# Mutating a minibinder against F-type ATPase subunit delta

The target was F-type ATPase subunit delta from the Microgenomates group.

Target sequence: MDILSTILTNTYTIQDLRRRVRLLKSHLENIYFGHHREELSPEDSSWISSLSDSFVSEFNKDNIHALFNSLEDQIKKLNPLVIYLAFEPGQEQIEQIGFWVKKNLTQPKVFEIKIDPALLGGAALVNGGVYKDYSLRSKIGEQGETILAEFKKYIR

Starting binder sequence: MKKEARKDFIDLSLVVLIFRLHIENLAKKANEGSRSYKKKLKIYEKLFEILIIKEFKKVLKELSQ

Backbone model:
């Protein structure tokens, strides 16, 4: 049983992954030890409720801290795909990117969004420490005279 | 090398998706009646064709060699 993989099923960004791990830990600590926690949003409550009985049964009073320490260490070792965007994506758009990532990449399984309007469009990607700039900023810099000539024809 | 071209093809596929999402946002704002977003949308659609589709074709040529 791979606890991280189960959490990753509907979790796309590294920020959401960290948030959901924290929520699950707090939820289980409330159950096992009576620790109080803050009220959950409807979305977070729905996610907790969606977890199968077989998944939840992996945890108990005796193993919870060891399992979460291991899980937190695994998350620290992840190298998310960093995606620089020129616009703020909505949640549905984040999900579309997430479906693409899960379908097309063996690793990494999570990504991090950074907003940089200076890109103008397209994206810049960091994967495994390798930076690739597919932005309009980069293309205009490389082919500025050609792009300007085409642009002037279009706009006059 | 073919391995680098395939990696570039995969990256460009993601960039095409991202560009289409950006155009979708601009189209929504243009449909709300903003003339500045209508102009911006036309510019971005043309830039998508010129810059991104052209890069895709270059990578496809390298893969087919």
């Amino acid at each position: 049983m791979d606890i991280l993989s189960t959490i990753l099923t509907n979790t796309y960004t590294i920020q959401d992954l960290r948030r959901r791990v924290r929520l699950l830990k707090s939820h289980l600590e409330n159950i096992y030890f009576g620790h109080h926690r803050e009220e959950l949003s409807p979305e977070d409550s729905s996610w907790i409720s969606s977890l199968s009985d077989s998944f939840v049964s992996e945890f108990n009073k005796d193993n919870i801290h060891a399992l979460f320490n291991s899980l937190e260490d695994q998350i620290k070792k992840l190298n998310p795909l960093v995606i620089y965007l020129a616009f703020e994506p909505g949640q549905e758009q984040i999900e579309q990117i997430g479906f693409w990532v899960k379908k097309n990449l063996t690793q990494p399984k999570v990504f991090e969004i950074k907003i940089d309007p200076a890109l103008l469009g397209g994206a810049a990607l960091v994967n495994g420490g390798v930076y690739k700039d597919y932005s309009l900023r980069s293309k205009i810099g490389e082919q500025g005279e050609t792009i300007l000539a085409e642009f002037k024809k279009y706009i006059r | 090398m073919k391995k680098e071209a395939r990696k570039d093809f995969i990256d460009l596929s993601l960039v095409v998706l991202i560009f289409r999402l950006h155009i979708e946002n601009l189209a929504k704002k243009a449909n709300e009646g903003s003339r500045s977003y209508k102009k911006k949308l036309k510019i971005y659609e043309k830039l998508f064709e010129i810059l991104i589709i052209k890069e895709f074709k270059k990578v496809l040529k390298e893969l087919s060699q």

All structures and mutation effects described here were inferred from computed predictions, not measured.

## The helix 1 face and its helix 2 neighbors

Step 1 changed the binder's lysine 7 to threonine, leucine 17 to tyrosine and isoleucine 43 to alanine. On the target, Lys7 had grazed Lys132, Leu17 had packed against Ile97 and Trp100, and Ile43 against Phe151. The set was computed to be unfavorable, so the starting design remained the parent, the best design so far. Tyr17 traded target Ile97 for Gln96, Ala43 met target Tyr154, and binder Ile10 lost target Trp100. The larger ring may have fitted poorly, though no mutation was isolated.

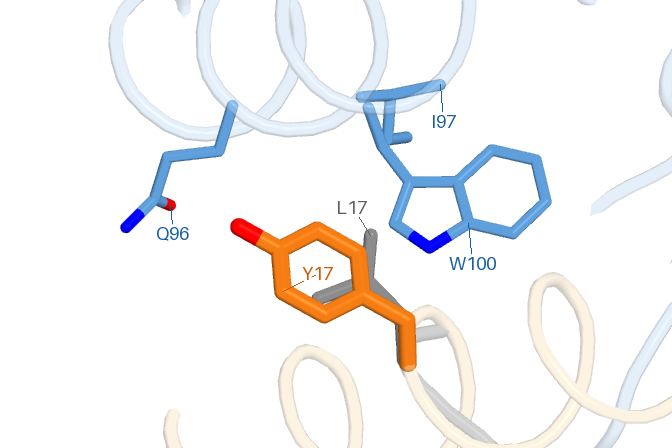
Leucine 17 to tyrosine beside target Gln96, Ile97 and Trp100, with the old side chain gray, the new one orange and target residues blue. Dashes in these pictures mark polar contacts in a single prediction; a bond that most other predictions lack is treated as absent in the text.

Step 2 took leucine 14 to glutamate, leucine 17 to isoleucine and leucine 51 to methionine. Leu14 had rested on target Trp100 and Leu125, Leu17 on Ile97 and Trp100, and Leu51 on Leu136, Lys139 and Ile147. These mutations were expected to reduce affinity sharply, and no reliable binding arrangement emerged. Burying a charge at position 14 was a plausible cause, since a nonpolar pocket cannot replace the water a carboxylate gives up.

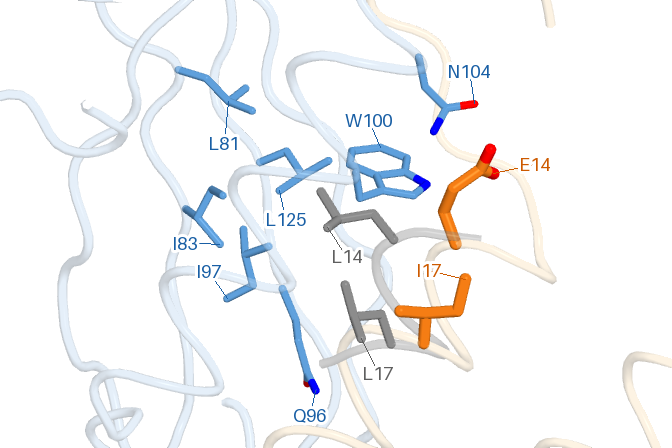
Leucine 14 to glutamate and leucine 17 to isoleucine, near target Ile97, Trp100 and Leu125.

## Helix 2 and the target's 134–154 stretch

In step 3, lysine 54, which had no steady target contact, went to arginine. No appreciable effect was predicted, and the parent stayed. Arg54 only brushed target Glu150, probably too lightly to matter.

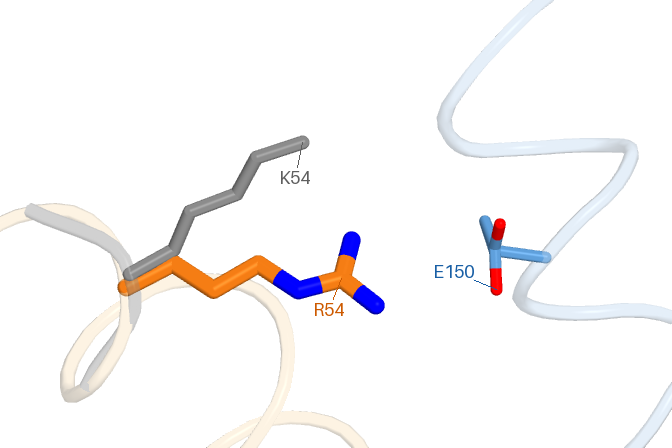
Lysine 54 to arginine, with target Glu150.

Step 4 combined glutamate 24 to valine, isoleucine 43 to proline and isoleucine 50 to phenylalanine. Glu24 had hydrogen-bonded to target Gln93, Ile43 had packed on Phe151, and Ile50 had skimmed Glu150. The combination was expected to hurt and was dropped. Val24 made no lasting contact, Pro43 met target Tyr154, and Phe50 just reached target Gln143. Proline, which lacks a backbone NH, may have disturbed helix 2, but the blame could not be divided.

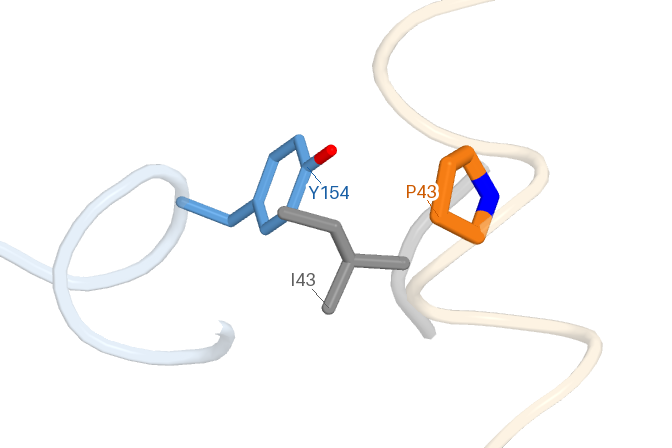
Isoleucine 43 to proline near target Tyr154, with the old binder laid onto the new pose.

Step 5 changed isoleucine 52 to tyrosine. The isoleucine had made only glancing contact with target Tyr134. The mutation was computed to be favorable, and this design became the parent. Tyr52 packed against target Gly122, Leu136 and Lys139 and hydrogen-bonded to the backbone of Tyr134, Ser135 and Leu136. Tyrosine probably suited the site because its ring spanned a gap and delivered a hydroxyl to backbone groups that isoleucine could not satisfy.

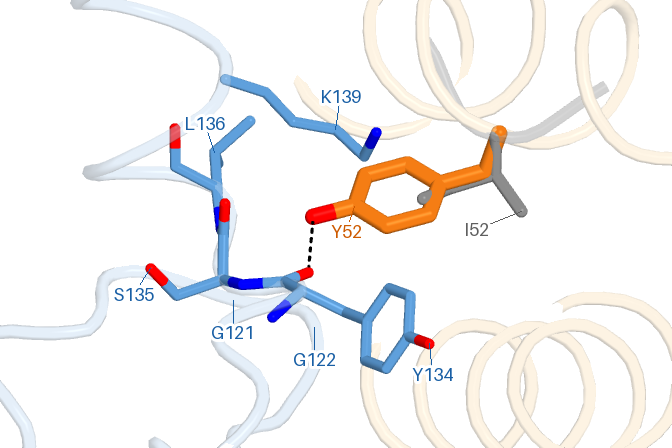
Isoleucine 52 to tyrosine, among target Gly122, Tyr134, Ser135, Leu136 and Lys139.

Step 6 took lysine 39 to alanine, tyrosine 44 to histidine and lysine 46 to phenylalanine. Lys39 had no regular partner, Tyr44 had packed on target Leu120 and Leu136 and bonded to the Leu120 backbone, and Lys46 had lain on target Phe151 while forming a salt bridge with Glu150. The set was computed to be neutral and was not kept. His44 preserved the hydrogen bond but lost the packing, while Phe46 lay against target Glu150 and Phe151. Gains and losses may have canceled.

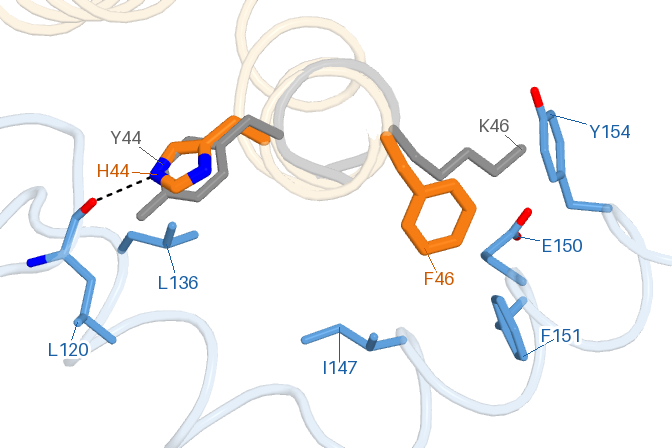
Lysine 46 to phenylalanine and tyrosine 44 to histidine, with target Leu120, Leu136, Glu150 and Phe151.

## The rim of the interface

In step 7, isoleucine 10, which leaned on target Trp100, became threonine. Predicted affinity hardly moved, so the parent was retained. Thr10 touched the same ring, suggesting that a smaller branched side chain was enough here.

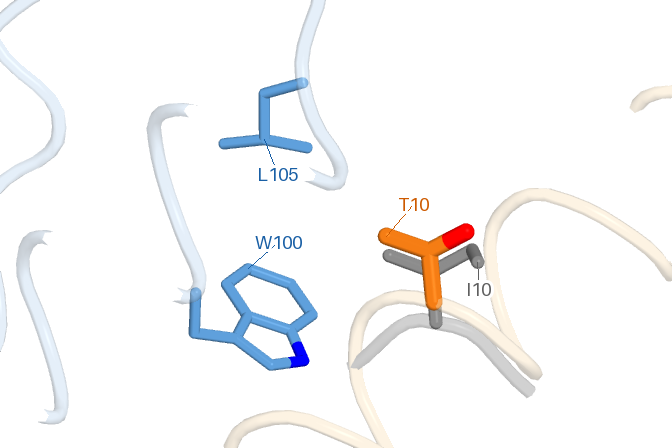
Isoleucine 10 to threonine, near target Trp100 and Leu105.

Step 8 brought together aspartate 8 to tyrosine, lysine 46 to phenylalanine and lysine 54 to arginine. In the parent, Asp8 had grazed target Tyr134, Lys46 had engaged Glu150 and Phe151, and Lys54 had brushed Glu150. The trio was expected to enhance affinity, and all three were carried forward. Tyr8 packed on target Tyr134, Phe46 covered Glu150 and Phe151, and Arg54 formed a salt bridge with Glu150. The binder thus added nonpolar surface while keeping a partner for that charge. Phe46 and Arg54 had each appeared in neutral steps, but Tyr8 was never tested alone, so the credit stayed with the group.

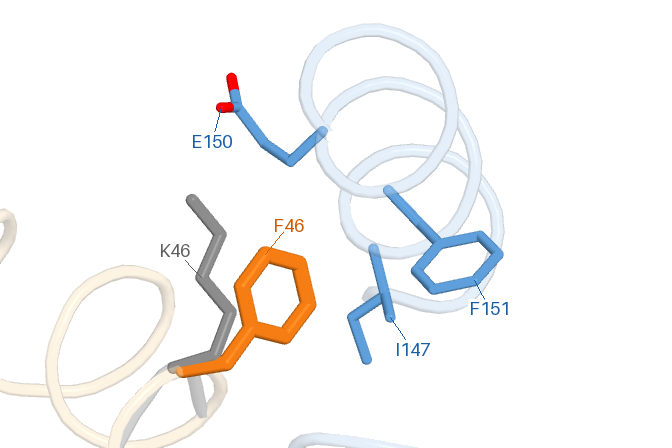
Lysine 46 to phenylalanine, beside target Ile147, Glu150 and Phe151.

## Contacts and outer faces of both helices

Step 9 changed leucine 17 to alanine, leucine 47 to proline and tyrosine 52 to phenylalanine. Leu17 had touched target Trp100, Leu47 had packed on Leu136 and Ile147, and Tyr52 had bonded to the backbone of target residues 134–136. The result was computed to be strongly unfavorable, with no dependable placement of the binder. Any of the three could have contributed: alanine removed packing surface, proline threatened the helix, and phenylalanine lacked the hydroxyl.

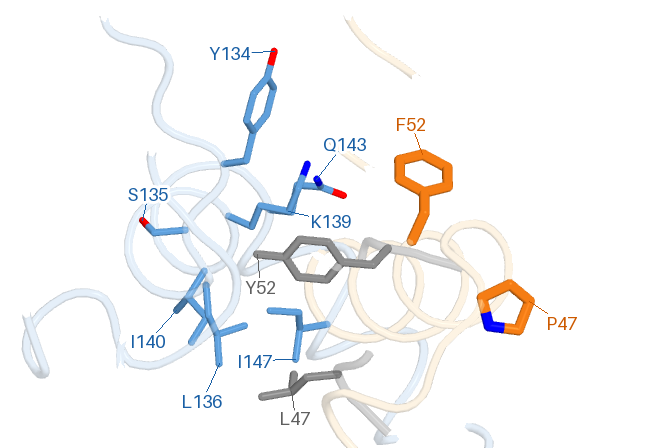
Tyrosine 52 to phenylalanine and leucine 47 to proline, laid onto the parent's pose near target Tyr134, Ser135, Leu136 and Ile147.

Step 10 took serine 34 to aspartate, isoleucine 53 to valine and phenylalanine 56 to leucine, none of which had steadily touched the target. The mutations were expected neither to help nor to hurt, and were left out. The replacements also stayed clear of the target, which probably explained the tolerance.

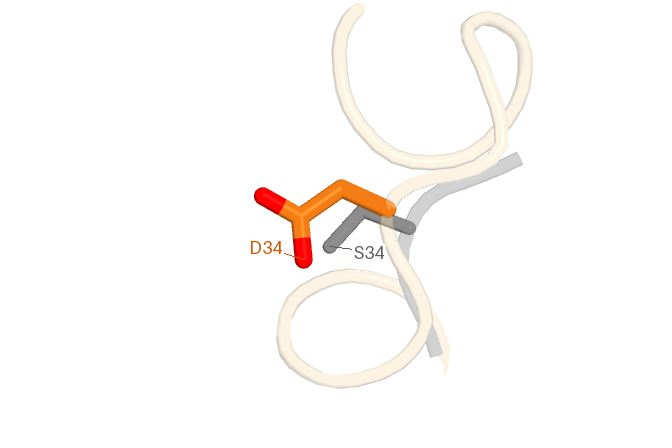
Serine 34 to aspartate, with no target residue near enough to draw.

Step 11 changed phenylalanine 46, which lay on target Glu150 and Phe151, to leucine. The predicted effect was negligible, and Phe46 stayed. Leu46 packed on target Phe151 and Tyr154, so an aromatic ring seemed unnecessary here.

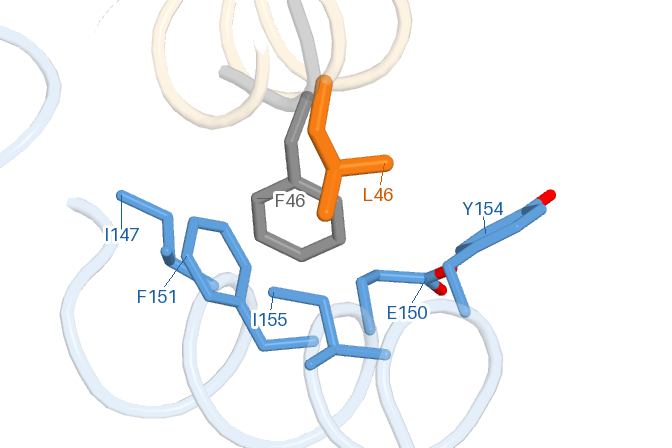
Phenylalanine 46 to leucine, with target Glu150, Phe151 and Tyr154.

In step 12, phenylalanine 19 went to methionine. Its ring had covered target Gly121, Gly122 and Leu136. The swap was computed to be about neutral and was not adopted. Met19 lost target Leu136 but still covered both glycines, whose exposed backbone apparently accepted either large nonpolar side chain.

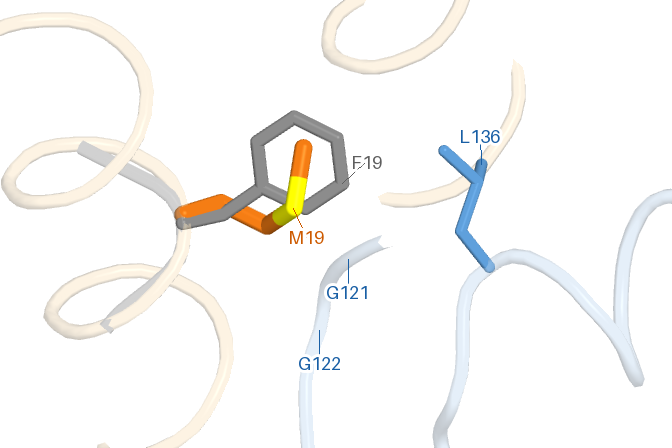
Phenylalanine 19 to methionine, over target Gly121, Gly122 and Leu136.

Step 13 combined leucine 14 to glutamine, leucine 21 to glutamate and arginine 54 to phenylalanine. Leu14 had packed on target Trp100 and Leu125, Leu21 on Phe87, Gln93 and Ile97, and Arg54 had paired with Glu150. A large loss of affinity was expected, and the prediction gave no trustworthy complex. As in step 2, polar groups had replaced leucine on the nonpolar face, a likely cause, though the salt bridge was removed as well.

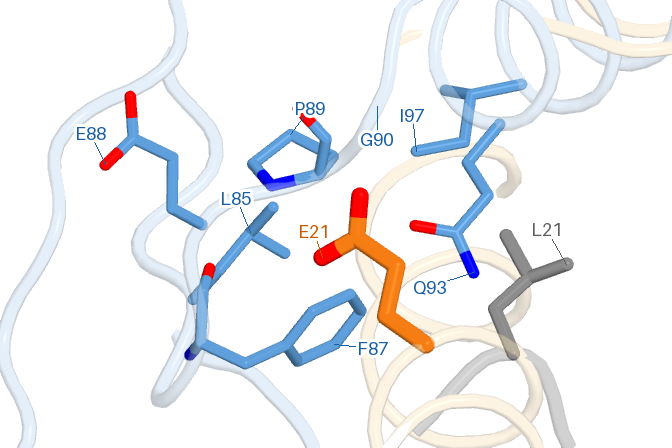
Leucine 21 to glutamate, laid onto the parent's pose near target Phe87, Gln93 and Ile97.

Step 14 took tyrosine 8 to methionine, phenylalanine 46 to serine and tyrosine 52 to aspartate. Tyr8 had rested on target Tyr134, Phe46 on Glu150 and Phe151, and Tyr52 on Leu136 and Lys139, with hydrogen bonds to the nearby backbone. This was expected to hurt badly, and the parent stood. None of the replacements held a steady contact. Aspartate can accept hydrogen bonds, but it was probably too short to stand in for Tyr52, and two other contact points vanished with it.

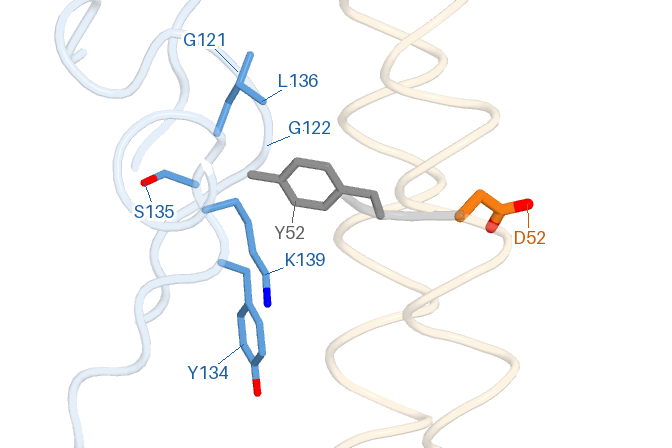
Tyrosine 52 to aspartate, with target Tyr134, Ser135, Leu136 and Lys139.

## Along helix 1

Step 15 changed asparagine 25, a hydrogen-bond partner of target Gln93, to lysine. Affinity was expected to stay much the same, so Asn25 remained. Lys25 bonded instead to the backbone of target Glu88, apparently an even trade.

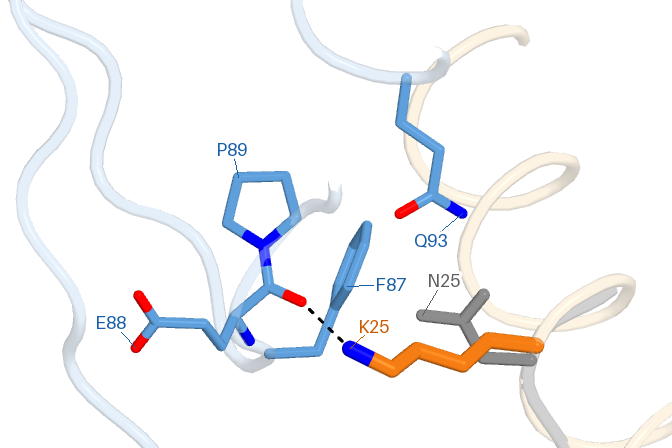
Asparagine 25 to lysine, near target Glu88 and Gln93.

Step 16 brought valine 15 to tyrosine, isoleucine 18 to methionine and isoleucine 50 to leucine. Val15 had packed on target Gly122 and Tyr134, Ile18 on Leu85, Phe87 and Ala123, and Ile50 on Glu150. The set was computed to be highly unfavorable and was discarded. Tyr15 reached target Ala123, Leu125 and Tyr134, Met18 added Ile83 and Ile97 but lost Phe87, and Leu50 added Ile147. Meanwhile, binder Asp11 lost its packing on target Leu125 and Tyr134 and its hydrogen bond to the latter. The bulky Tyr15 may have crowded it out, although that mutation was not isolated.

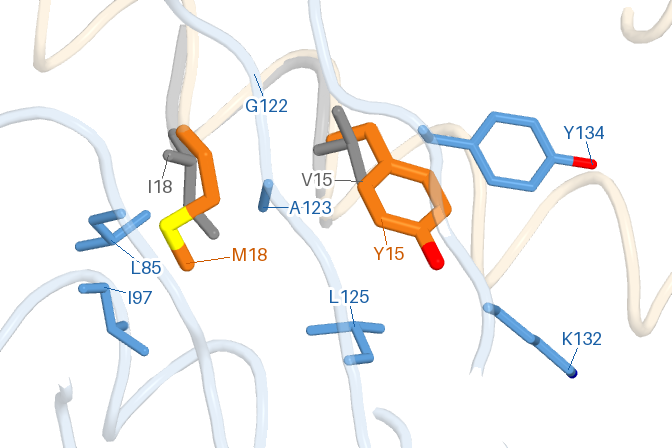
Isoleucine 18 to methionine and valine 15 to tyrosine, among target Leu85, Ile97, Ala123, Leu125 and Tyr134.

In step 17, leucine 21, which packed on target Phe87, Gln93 and Ile97, became isoleucine. Essentially no change was computed, and the parent was kept. Ile21 retained that packing and added target Gln96, suggesting that size and nonpolar character mattered more than branching.

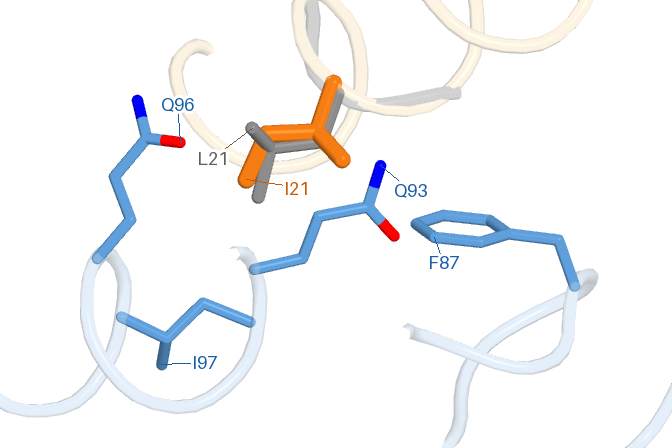
Leucine 21 to isoleucine, with target Phe87, Gln93, Gln96 and Ile97.

Step 18 changed histidine 22, which sat against target Phe87, to tyrosine. The mutation was expected to make little difference and was set aside. Tyr22 touched the same residue while binder Ile18 and Leu21 lost contact with it, so the larger ring seemed to add nothing overall.

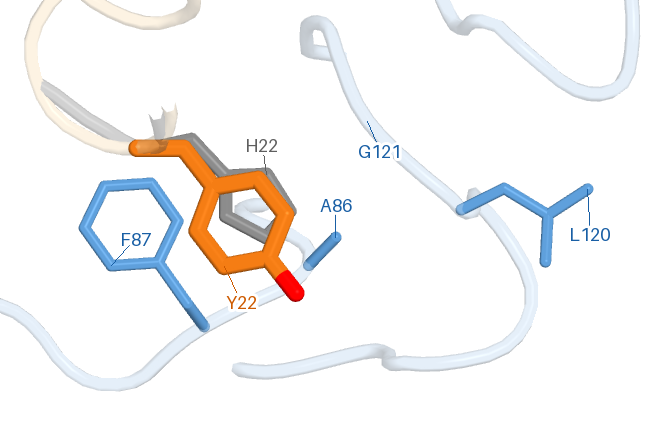
Histidine 22 to tyrosine, beside target Phe87.

Step 19 took methionine 1, which had no stable target contact, to serine. It was computed to be neutral, leaving the parent in place. Ser1 likewise found no partner, as might be expected of a loose terminus.

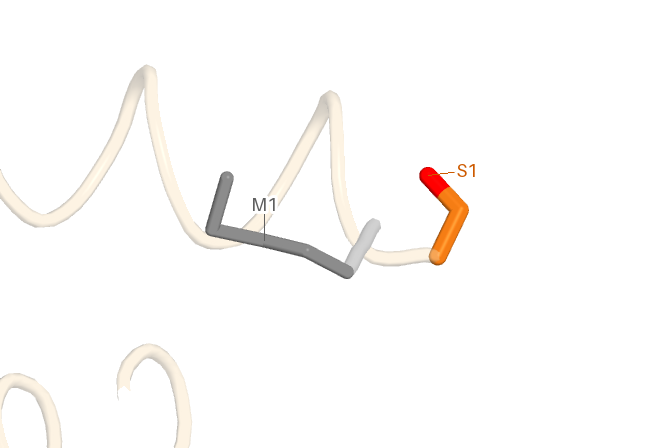
Methionine 1 to serine, with the old binder laid onto the new pose and no target residue close enough to show.

## What the predictions favored

The best design came from step 8 and carried Tyr8, Phe46, Tyr52 and Arg54. Its interface was confidently predicted, and it was computed to be far more favorable than the start.

Final binder sequence: MKKEARKYFIDLSLVVLIFRLHIENLAKKANEGSRSYKKKLKIYEFLFEILYIREFKKVLKELSQ

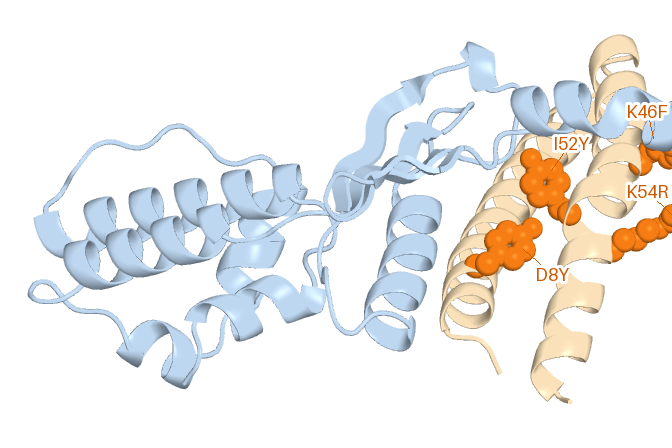
The final complex, with the target pale blue, the binder pale orange and side chains that differ from the start as orange spheres.

On helix 1, the predictions favored nonpolar side chains at binder positions 14, 17, 18 and 21, facing target Leu85, Phe87, Ile97, Trp100 and Leu125. A large nonpolar residue at 19 covered the target's glycine loop. Compact Val15 appeared to leave room for Asp11 to engage target Lys132 and Tyr134, with Tyr8 packing on the same tyrosine.

On helix 2, tyrosine at 52 was the only single mutation predicted to help, joining packing with hydrogen bonds to the backbone of target residues 134–136. Binder Tyr44, Leu47 and Leu51 covered the surface around target Leu120, Leu136 and Ile147. Phenylalanine or leucine at 46 suited target Phe151, while Arg54 paired with target Glu150.

Binder positions 1, 10, 22, 25, 34, 53 and 56 tolerated the replacements tried. Judging from combined mutations, the predictions argued against polar residues at 14 and 21, proline in helix 2, extra bulk at 15 and 17, and giving up the tyrosine at 52.